Fitting a minibinder to a hydrophobic helix on a DUF7793 protein

A phenylalanine juts from a helix of the target, a DUF7793 domain-containing protein from a Bacteroidota bacterium, with isoleucines beside it and lysines and an arginine along the edges. Our binder is a helical miniprotein of 87 residues. Nothing here is measured: the structures are predictions, and every change in binding is a model's judgment of them.

Target sequence: MSNDTKKITTQKCEVTFLEEGIVENYIKPGIVVEAVDLEELKKISSELAGNKPYVIIVTSGELASFSKEARELSASKSFITNAVAKAIVVDSIAKKIIGNFYLRVNKPYLPTKLFSDRAEALTWLRSIINKQ

Starting binder: MSIEQKILLELAEESEDPIAALILLALYVIFGGEDDDEGDPDYEDAMLEILDIVLKANPDLSEDELDKILDDIVEEFMKKREEEEEQ

At the start, the binder's L27, L70, I73, V74 and F77 surround that phenylalanine, target F101. Its third helix covers target I93, A94 and I98, while binder E63 and D71 form salt bridges with target K96 and R104. Each variant is made from the best design so far, the parent, and compared with it. Swaps always belong to the binder, as does any residue not marked as the target's.

1. With L22A, E34Q, P41L and L48I, the modelled interface improves. In the third helix, L48 lies against target A94 and I98, whereas the beta-branched I48 meets target K95. Q34 keeps the backbone hydrogen bond to target K68, and positions 22 and 41 have no lasting contact before or after. Elsewhere, D52 and E63 gain hydrogen bonds to target S92 and S116, and D67 pairs with target K96. These polar links may explain the gain, though no single swap can be credited. This variant becomes the parent.

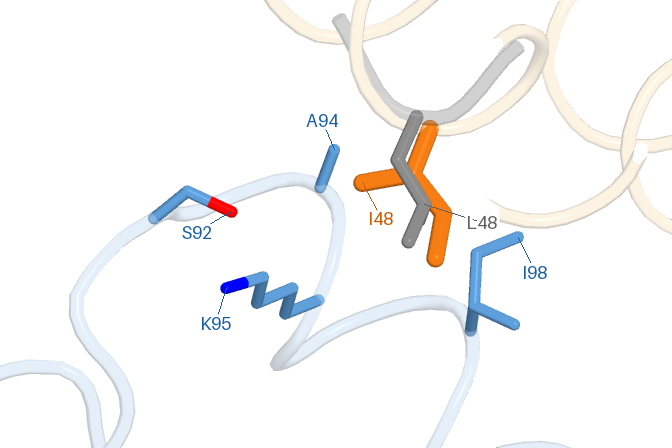
L48I beside target S92, A94, K95 and I98, with the old side chain gray, the new one orange and the target's residues blue. In every panel, a dashed line is a polar contact in that particular model; the text follows the consensus of the predictions, so the two can differ.

2. D52R, F77W and R81W make predicted affinity fall. D52 hydrogen-bonds to target S92 and the backbone of target A94, a typical job for a short carboxylate at the start of a helix; arginine only grazes that alanine. In the fourth helix, W77 still covers target F101 and V105, but W81 loses the arginine's hydrogen bond to the target V105 backbone. The missing bonds are the likely cost, and the parent stays.

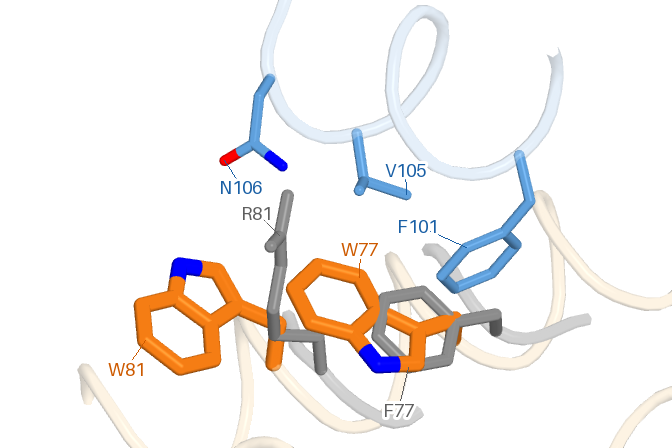
F77W and R81W near target F101, V105 and N106.

3. The predicted effect of I48K, L66V, F77M and R81Y is strongly negative. The model cannot place this binder reliably, so only the old contacts can guide us: I48 against target K95, L66 against target I97, and F77 and R81 at target V105. Putting a lysine beside a target lysine is one plausible problem among several.

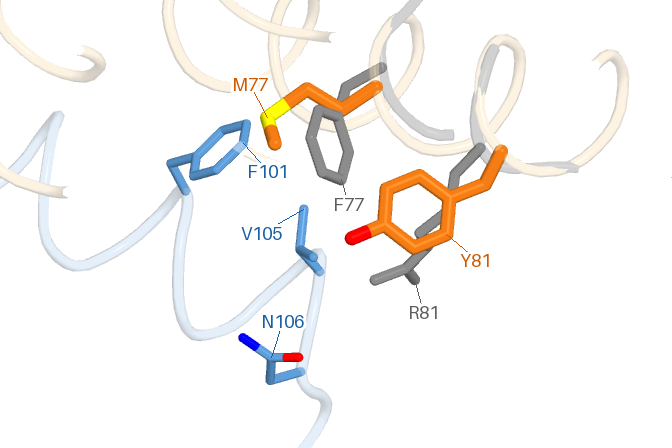
F77M and R81Y laid onto the parent's pose, with target F101, V105 and N106.

4. F31Y, G32A and L61V are computed to be favorable. In the second helix, Y31 keeps the phenylalanine's contacts with target F101 and Y102, while positions 32 and 61 stay clear of the target. Q34 gains a hydrogen bond to target Y102 and I48 extends onto target A94 and I98, though L66 leaves target I97. Alanine may steady the helix better than glycine, but the swaps are not tested separately. All three carry forward into the new parent.

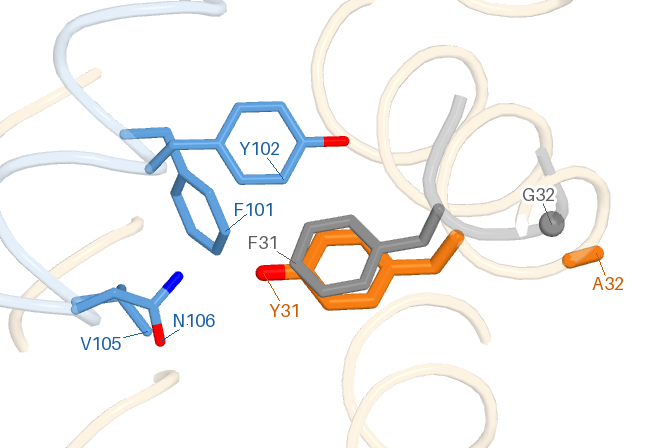
F31Y and G32A alongside target F101, Y102, V105 and N106.

5. Combining E44L, I48L and L70V is expected to hurt badly. Position 44 makes no stable contact either way, and L48 reaches the same target residues as I48. The clearer change is in the fourth helix, where L70 spans target I97, N100 and F101 but valine reaches only the isoleucine. L8 also loses target F101, so poorer burial of that ring is a reasonable explanation.

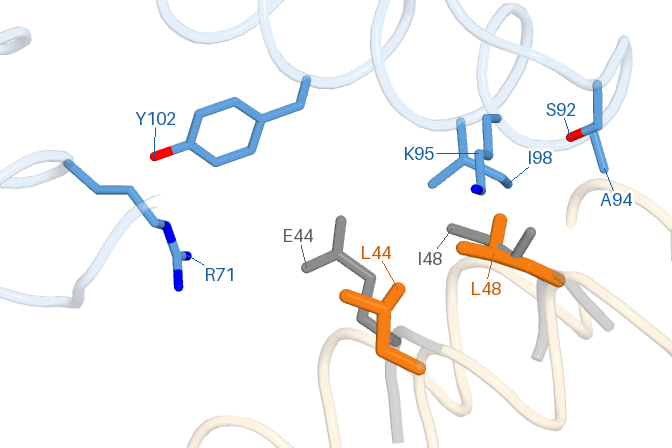
I48L and E44L with target R71, S92, A94, K95, I98 and Y102.

6. Predicted affinity falls steeply with I30Y, L51Y, V74D and R81F, and no trustworthy pose emerges. In the parent, I30 and L51 both lean on target I98, where two tyrosines may not fit. V74 touches target F101 and R104; an aspartate could suit the arginine, but would bring a charge against the ring. Phenylalanine also cannot supply R81's side-chain hydrogen bond.

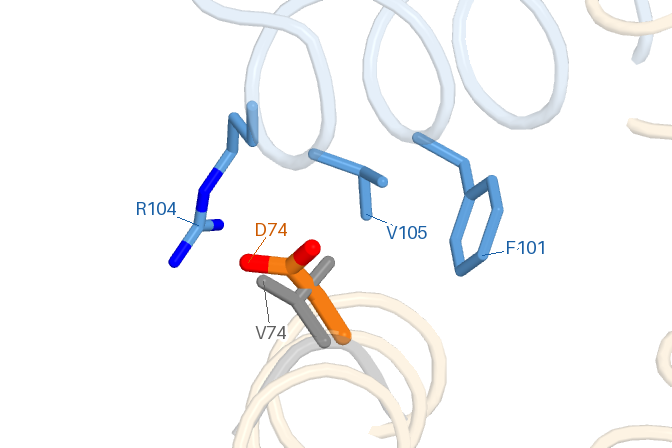
V74D superimposed on the parent's pose beside target F101, R104 and V105.

7. Next come I7V, I30V and M78N, and the modelled interface deteriorates. Position 7 is away from the target. V30, a carbon shorter than isoleucine, keeps target I98 but loses target Y102, and polar N78 hardly reaches target V105, which methionine covers. Y31 gains a hydrogen bond to target N106 as Q34 loses its bond to target Y102. Thinner hydrophobic cover probably contributes.

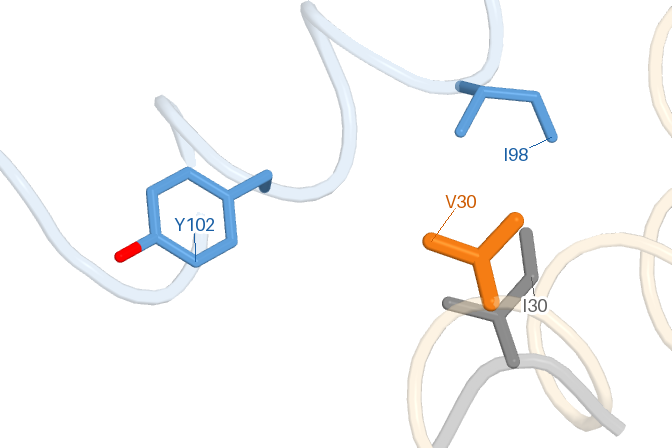
I30V next to target I98 and Y102.

8. I48V, E63D and F77M are computed to be unfavorable. V48 retains target K95 but gives up target A94 and I98. E63 lies along target I93 and K96, forming a salt bridge with the lysine and a hydrogen bond to target S116; the shorter D63 merely brushes the isoleucine. M77 keeps the phenylalanine's partners, so lost reach at 48 and 63 looks the likelier cause.

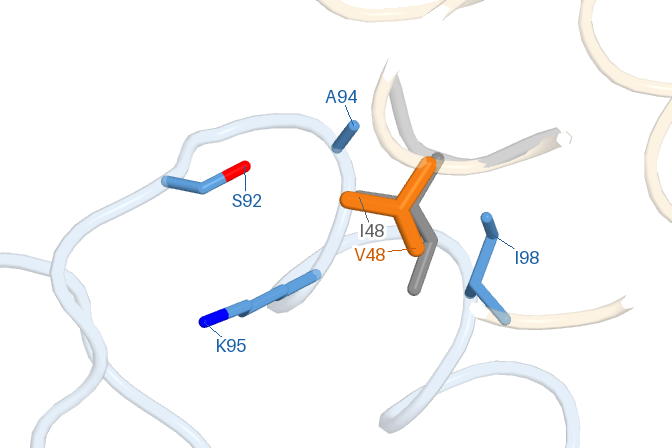
I48V facing target S92, A94, K95 and I98.

9. For E44L, I48T, E63D and F77G, the predicted effect is negative and large. L44 remains off the target, and T48 holds only target K95. This time D63 keeps the salt bridge to target K96, though not the glutamate's packing or hydrogen bond, and it still sits near the like-charged target E120. G77 abandons target F101 and V105. Replacing a ring with glycine probably both leaves a hole and loosens the helix.

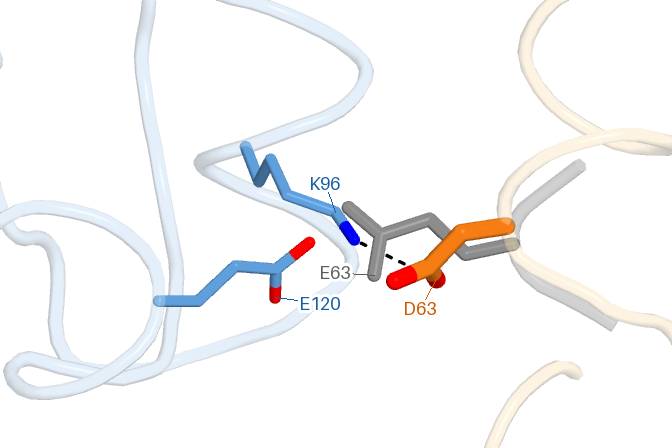
E63D near target K96 and E120, with the parent laid onto the variant's pose.

10. D52E, D71P and F77V are expected to hurt severely, and the model finds no convincing placement. Proline removes D71's salt bridge to target R104 and is likely to kink the fourth helix. Valine offers target F101 less surface than F77 does, and glutamate may overshoot D52's hydrogen-bonding position. Their separate costs are unknown.

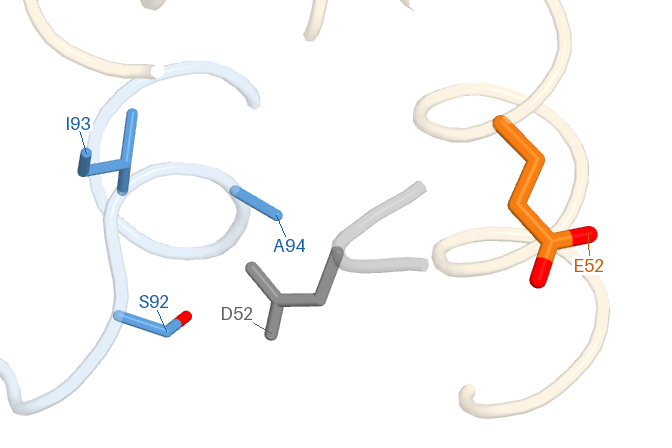
D52E drawn on the parent's pose with target S92, I93 and A94.

11. With I23V, Q34H and E44R, predicted affinity falls. V23 still meets target I97, and R44 finds no partner. Histidine at the end of the second helix does not reproduce Q34's hydrogen bond to target Y102, and both I30 and Y31 lose that tyrosine too. The flexible amide may help seat this edge of the interface.

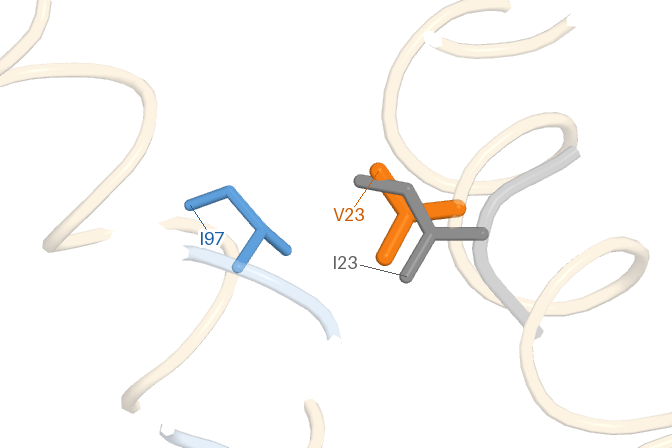
I23V beside target I97.

12. The modelled interface deteriorates sharply under I48W, E63W and L70Y, leaving no dependable pose. Each swap puts a large ring where a slimmer side chain already meets the target: I48 at target I98, E63 at target K96, and L70 between target I97 and F101. Crowding is plausible, and tryptophan cannot replace E63's salt bridge.

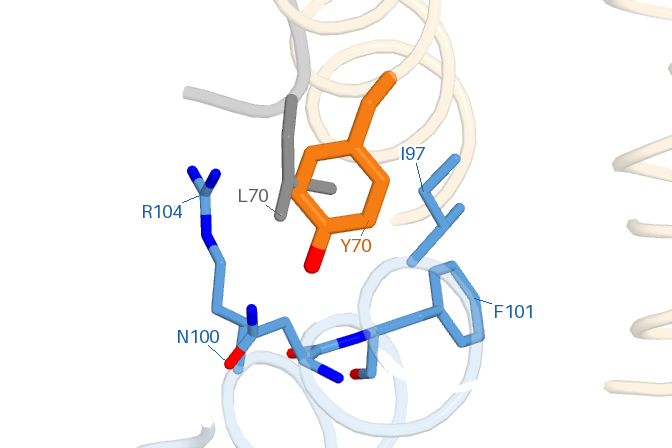
L70Y among target I97, N100, F101 and R104.

13. I30V, E44I and K80R have a negative predicted effect. Neither 44 nor 80 holds the target before or after. V30 again keeps target I98 while losing target Y102, and I48 slips off target I98. Seeing the same gap twice suggests that isoleucine's extra carbon matters at 30, although other swaps accompany it both times.

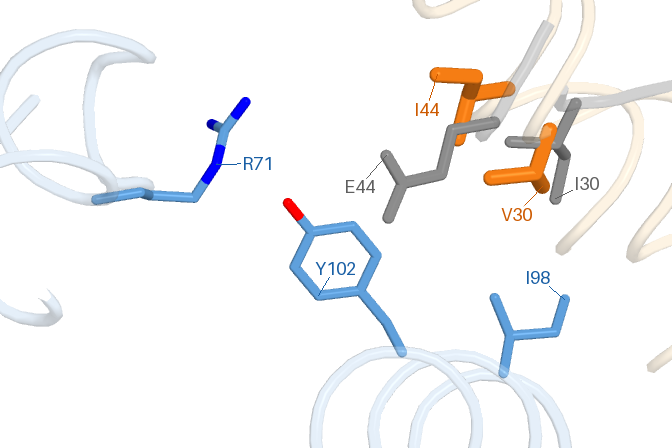
I30V and E44I with target R71, I98 and Y102.

14. E44R, D52K, E63D and L70M are computed to be highly unfavorable. R44 adds no contact. K52 only skims target S92 and A94, without the aspartate's hydrogen bonds, and D63 loses hold of the target altogether. M70 keeps target I97 and F101 but misses target N100. Losing the anchors at 52 and 63 together probably outweighs that smaller change.

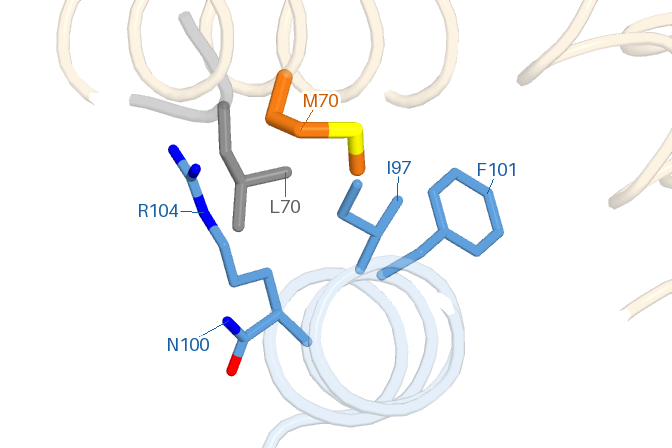
L70M against target I97, N100, F101 and R104.

15. Predicted affinity drops a long way with Q34Y, D71Y, V74W and R81L, and the binder shifts on the target. W74 spreads beyond valine's partners to target I97 and N100. Y71 trades the target R104 salt bridge for contact with target I97, L81 trades its hydrogen bond for packing on target R104, and Y34 lets go of target Y102. E4 gains salt bridges to target R104 and K107, but I23, L27 and I30 lose their hold on target I97 or I98. The added bulk seems to pry the second helix away.

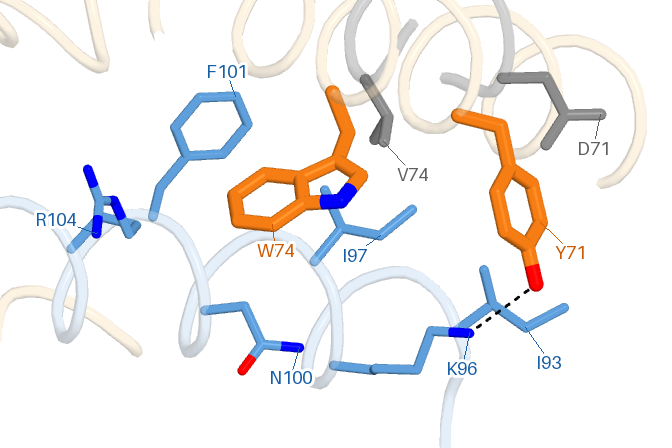
V74W and D71Y with target I93, K96, I97, N100, F101 and R104, the parent being laid onto the variant's pose.

16. I23L, A26L, E44P and L70A are expected to do substantial harm. L23 makes only faint contact with target I97, where isoleucine packs properly. L26 loses alanine's light touch on target I98, and P44 puts a proline in the third helix without meeting the target. A70 gives up target N100 and F101 and scarcely reaches target I97, suggesting again that this spot needs leucine's length.

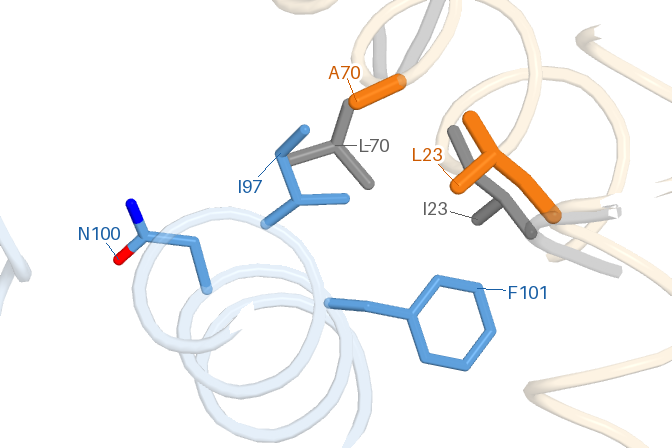
L70A and I23L near target I97, N100 and F101.

17. With I23Q, I48L and E63R, the predicted effect is heavily negative and the pose is too uncertain to read. Glutamine makes the contact with target I97 polar. Arginine might suit target E120, but it replaces the partner of target K96 with a like charge. Both look more suspect than L48, which keeps isoleucine's contacts in variant 5.

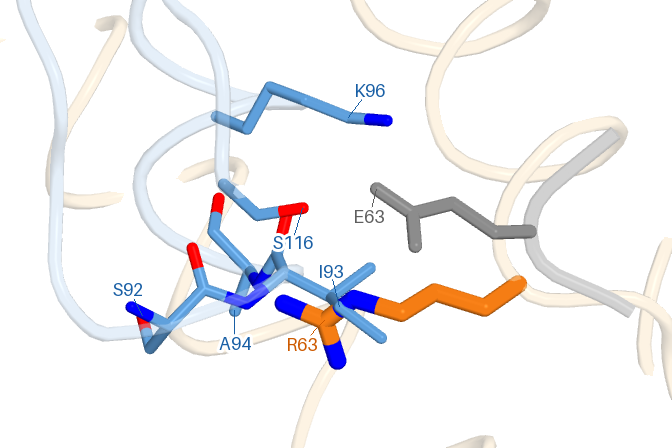
E63R placed on the parent's pose beside target S92, I93, A94, K96 and S116.

18. I30W, L55M, D67W and L70W make the modelled interface deteriorate drastically, with no credible binding position. The parent's I30 and L70 already fit against the target helix, so tryptophans may simply be too big. W67 removes a salt bridge to target K96, and the effect of methionine on L55's contact with target I93 and A94 cannot be separated out.

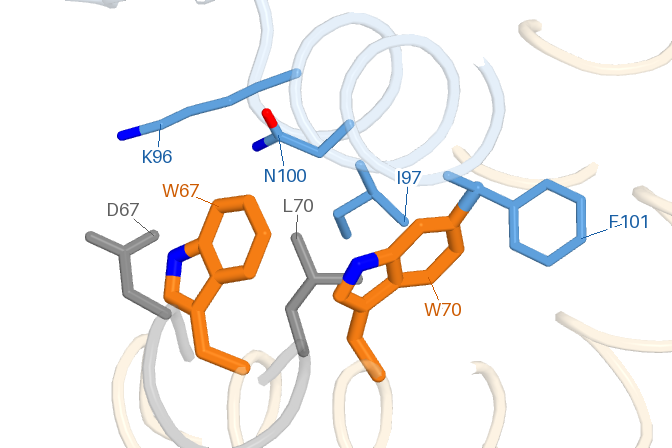
L70W and D67W around target K96, I97, N100 and F101.

19. I30N, Q34R, I48V and L51F are computed to be unfavorable. N30 keeps only target I98, and V48 only target K95. R34 rests on target Y102 without glutamine's hydrogen bond and approaches the like-charged target R71. F51 adds target I97 to leucine's contacts, but neighboring D52 loses target S92 and A94, perhaps displaced by the ring.

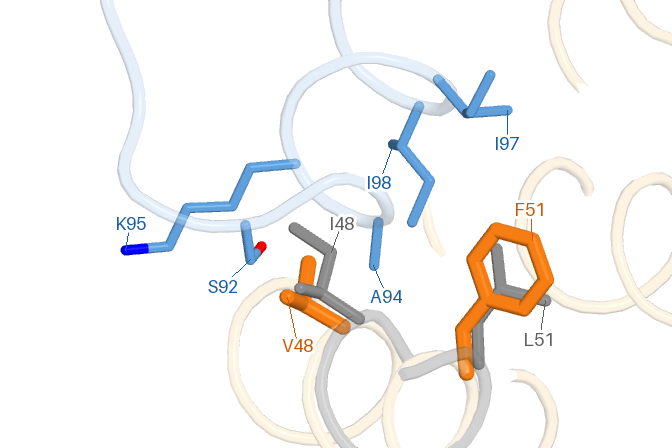
I48V and L51F with target S92, A94, K95, I97 and I98.

The best design overall is variant 4, with a confidently modelled interface and higher predicted affinity than the start. It carries L22A, F31Y, G32A, E34Q, P41L, L48I and L61V.

Final binder: MSIEQKILLELAEESEDPIAAAILLALYVIYAGQDDDEGDLDYEDAMIEILDIVLKANPDVSEDELDKILDDIVEEFMKKREEEEEQ

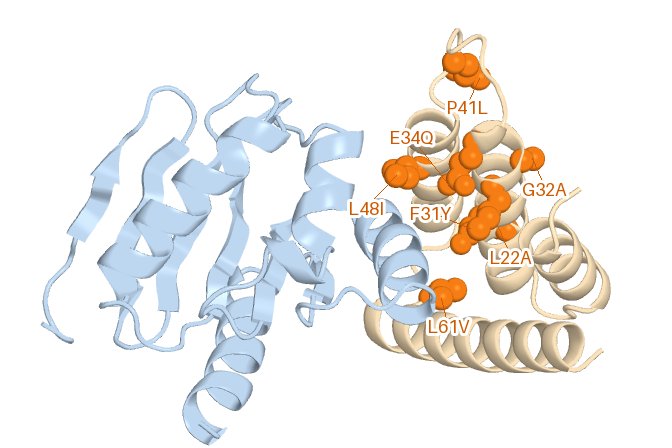
The whole final complex, with the target pale blue, the binder pale orange and side chains that differ from the start as orange spheres.

So what does this target want? Every variant changes several positions, so these are patterns rather than isolated effects. The predictions favor a close hydrophobic fit around its helix. Binder L27, Y31, L70, I73, V74 and F77 enclose target F101, with leucine preferred at 70 and phenylalanine at 77. Medium aliphatic side chains suit the rest: I23 on target I97, I30, I48 and L51 on target I98, L55 on target I93, and M78 on target V105.

At the rim, the predictions favor polar groups of the right length: Q34 for target Y102, D52 for target S92 and the A94 backbone, E63 and D67 for target K96, D71 for target R104, and R81 for the target V105 backbone. They argue against shrinking 30, 48, 63 or 70, forcing large rings into filled positions, reversing the charge at 52 or 63, and putting proline or glycine in the contacting helices.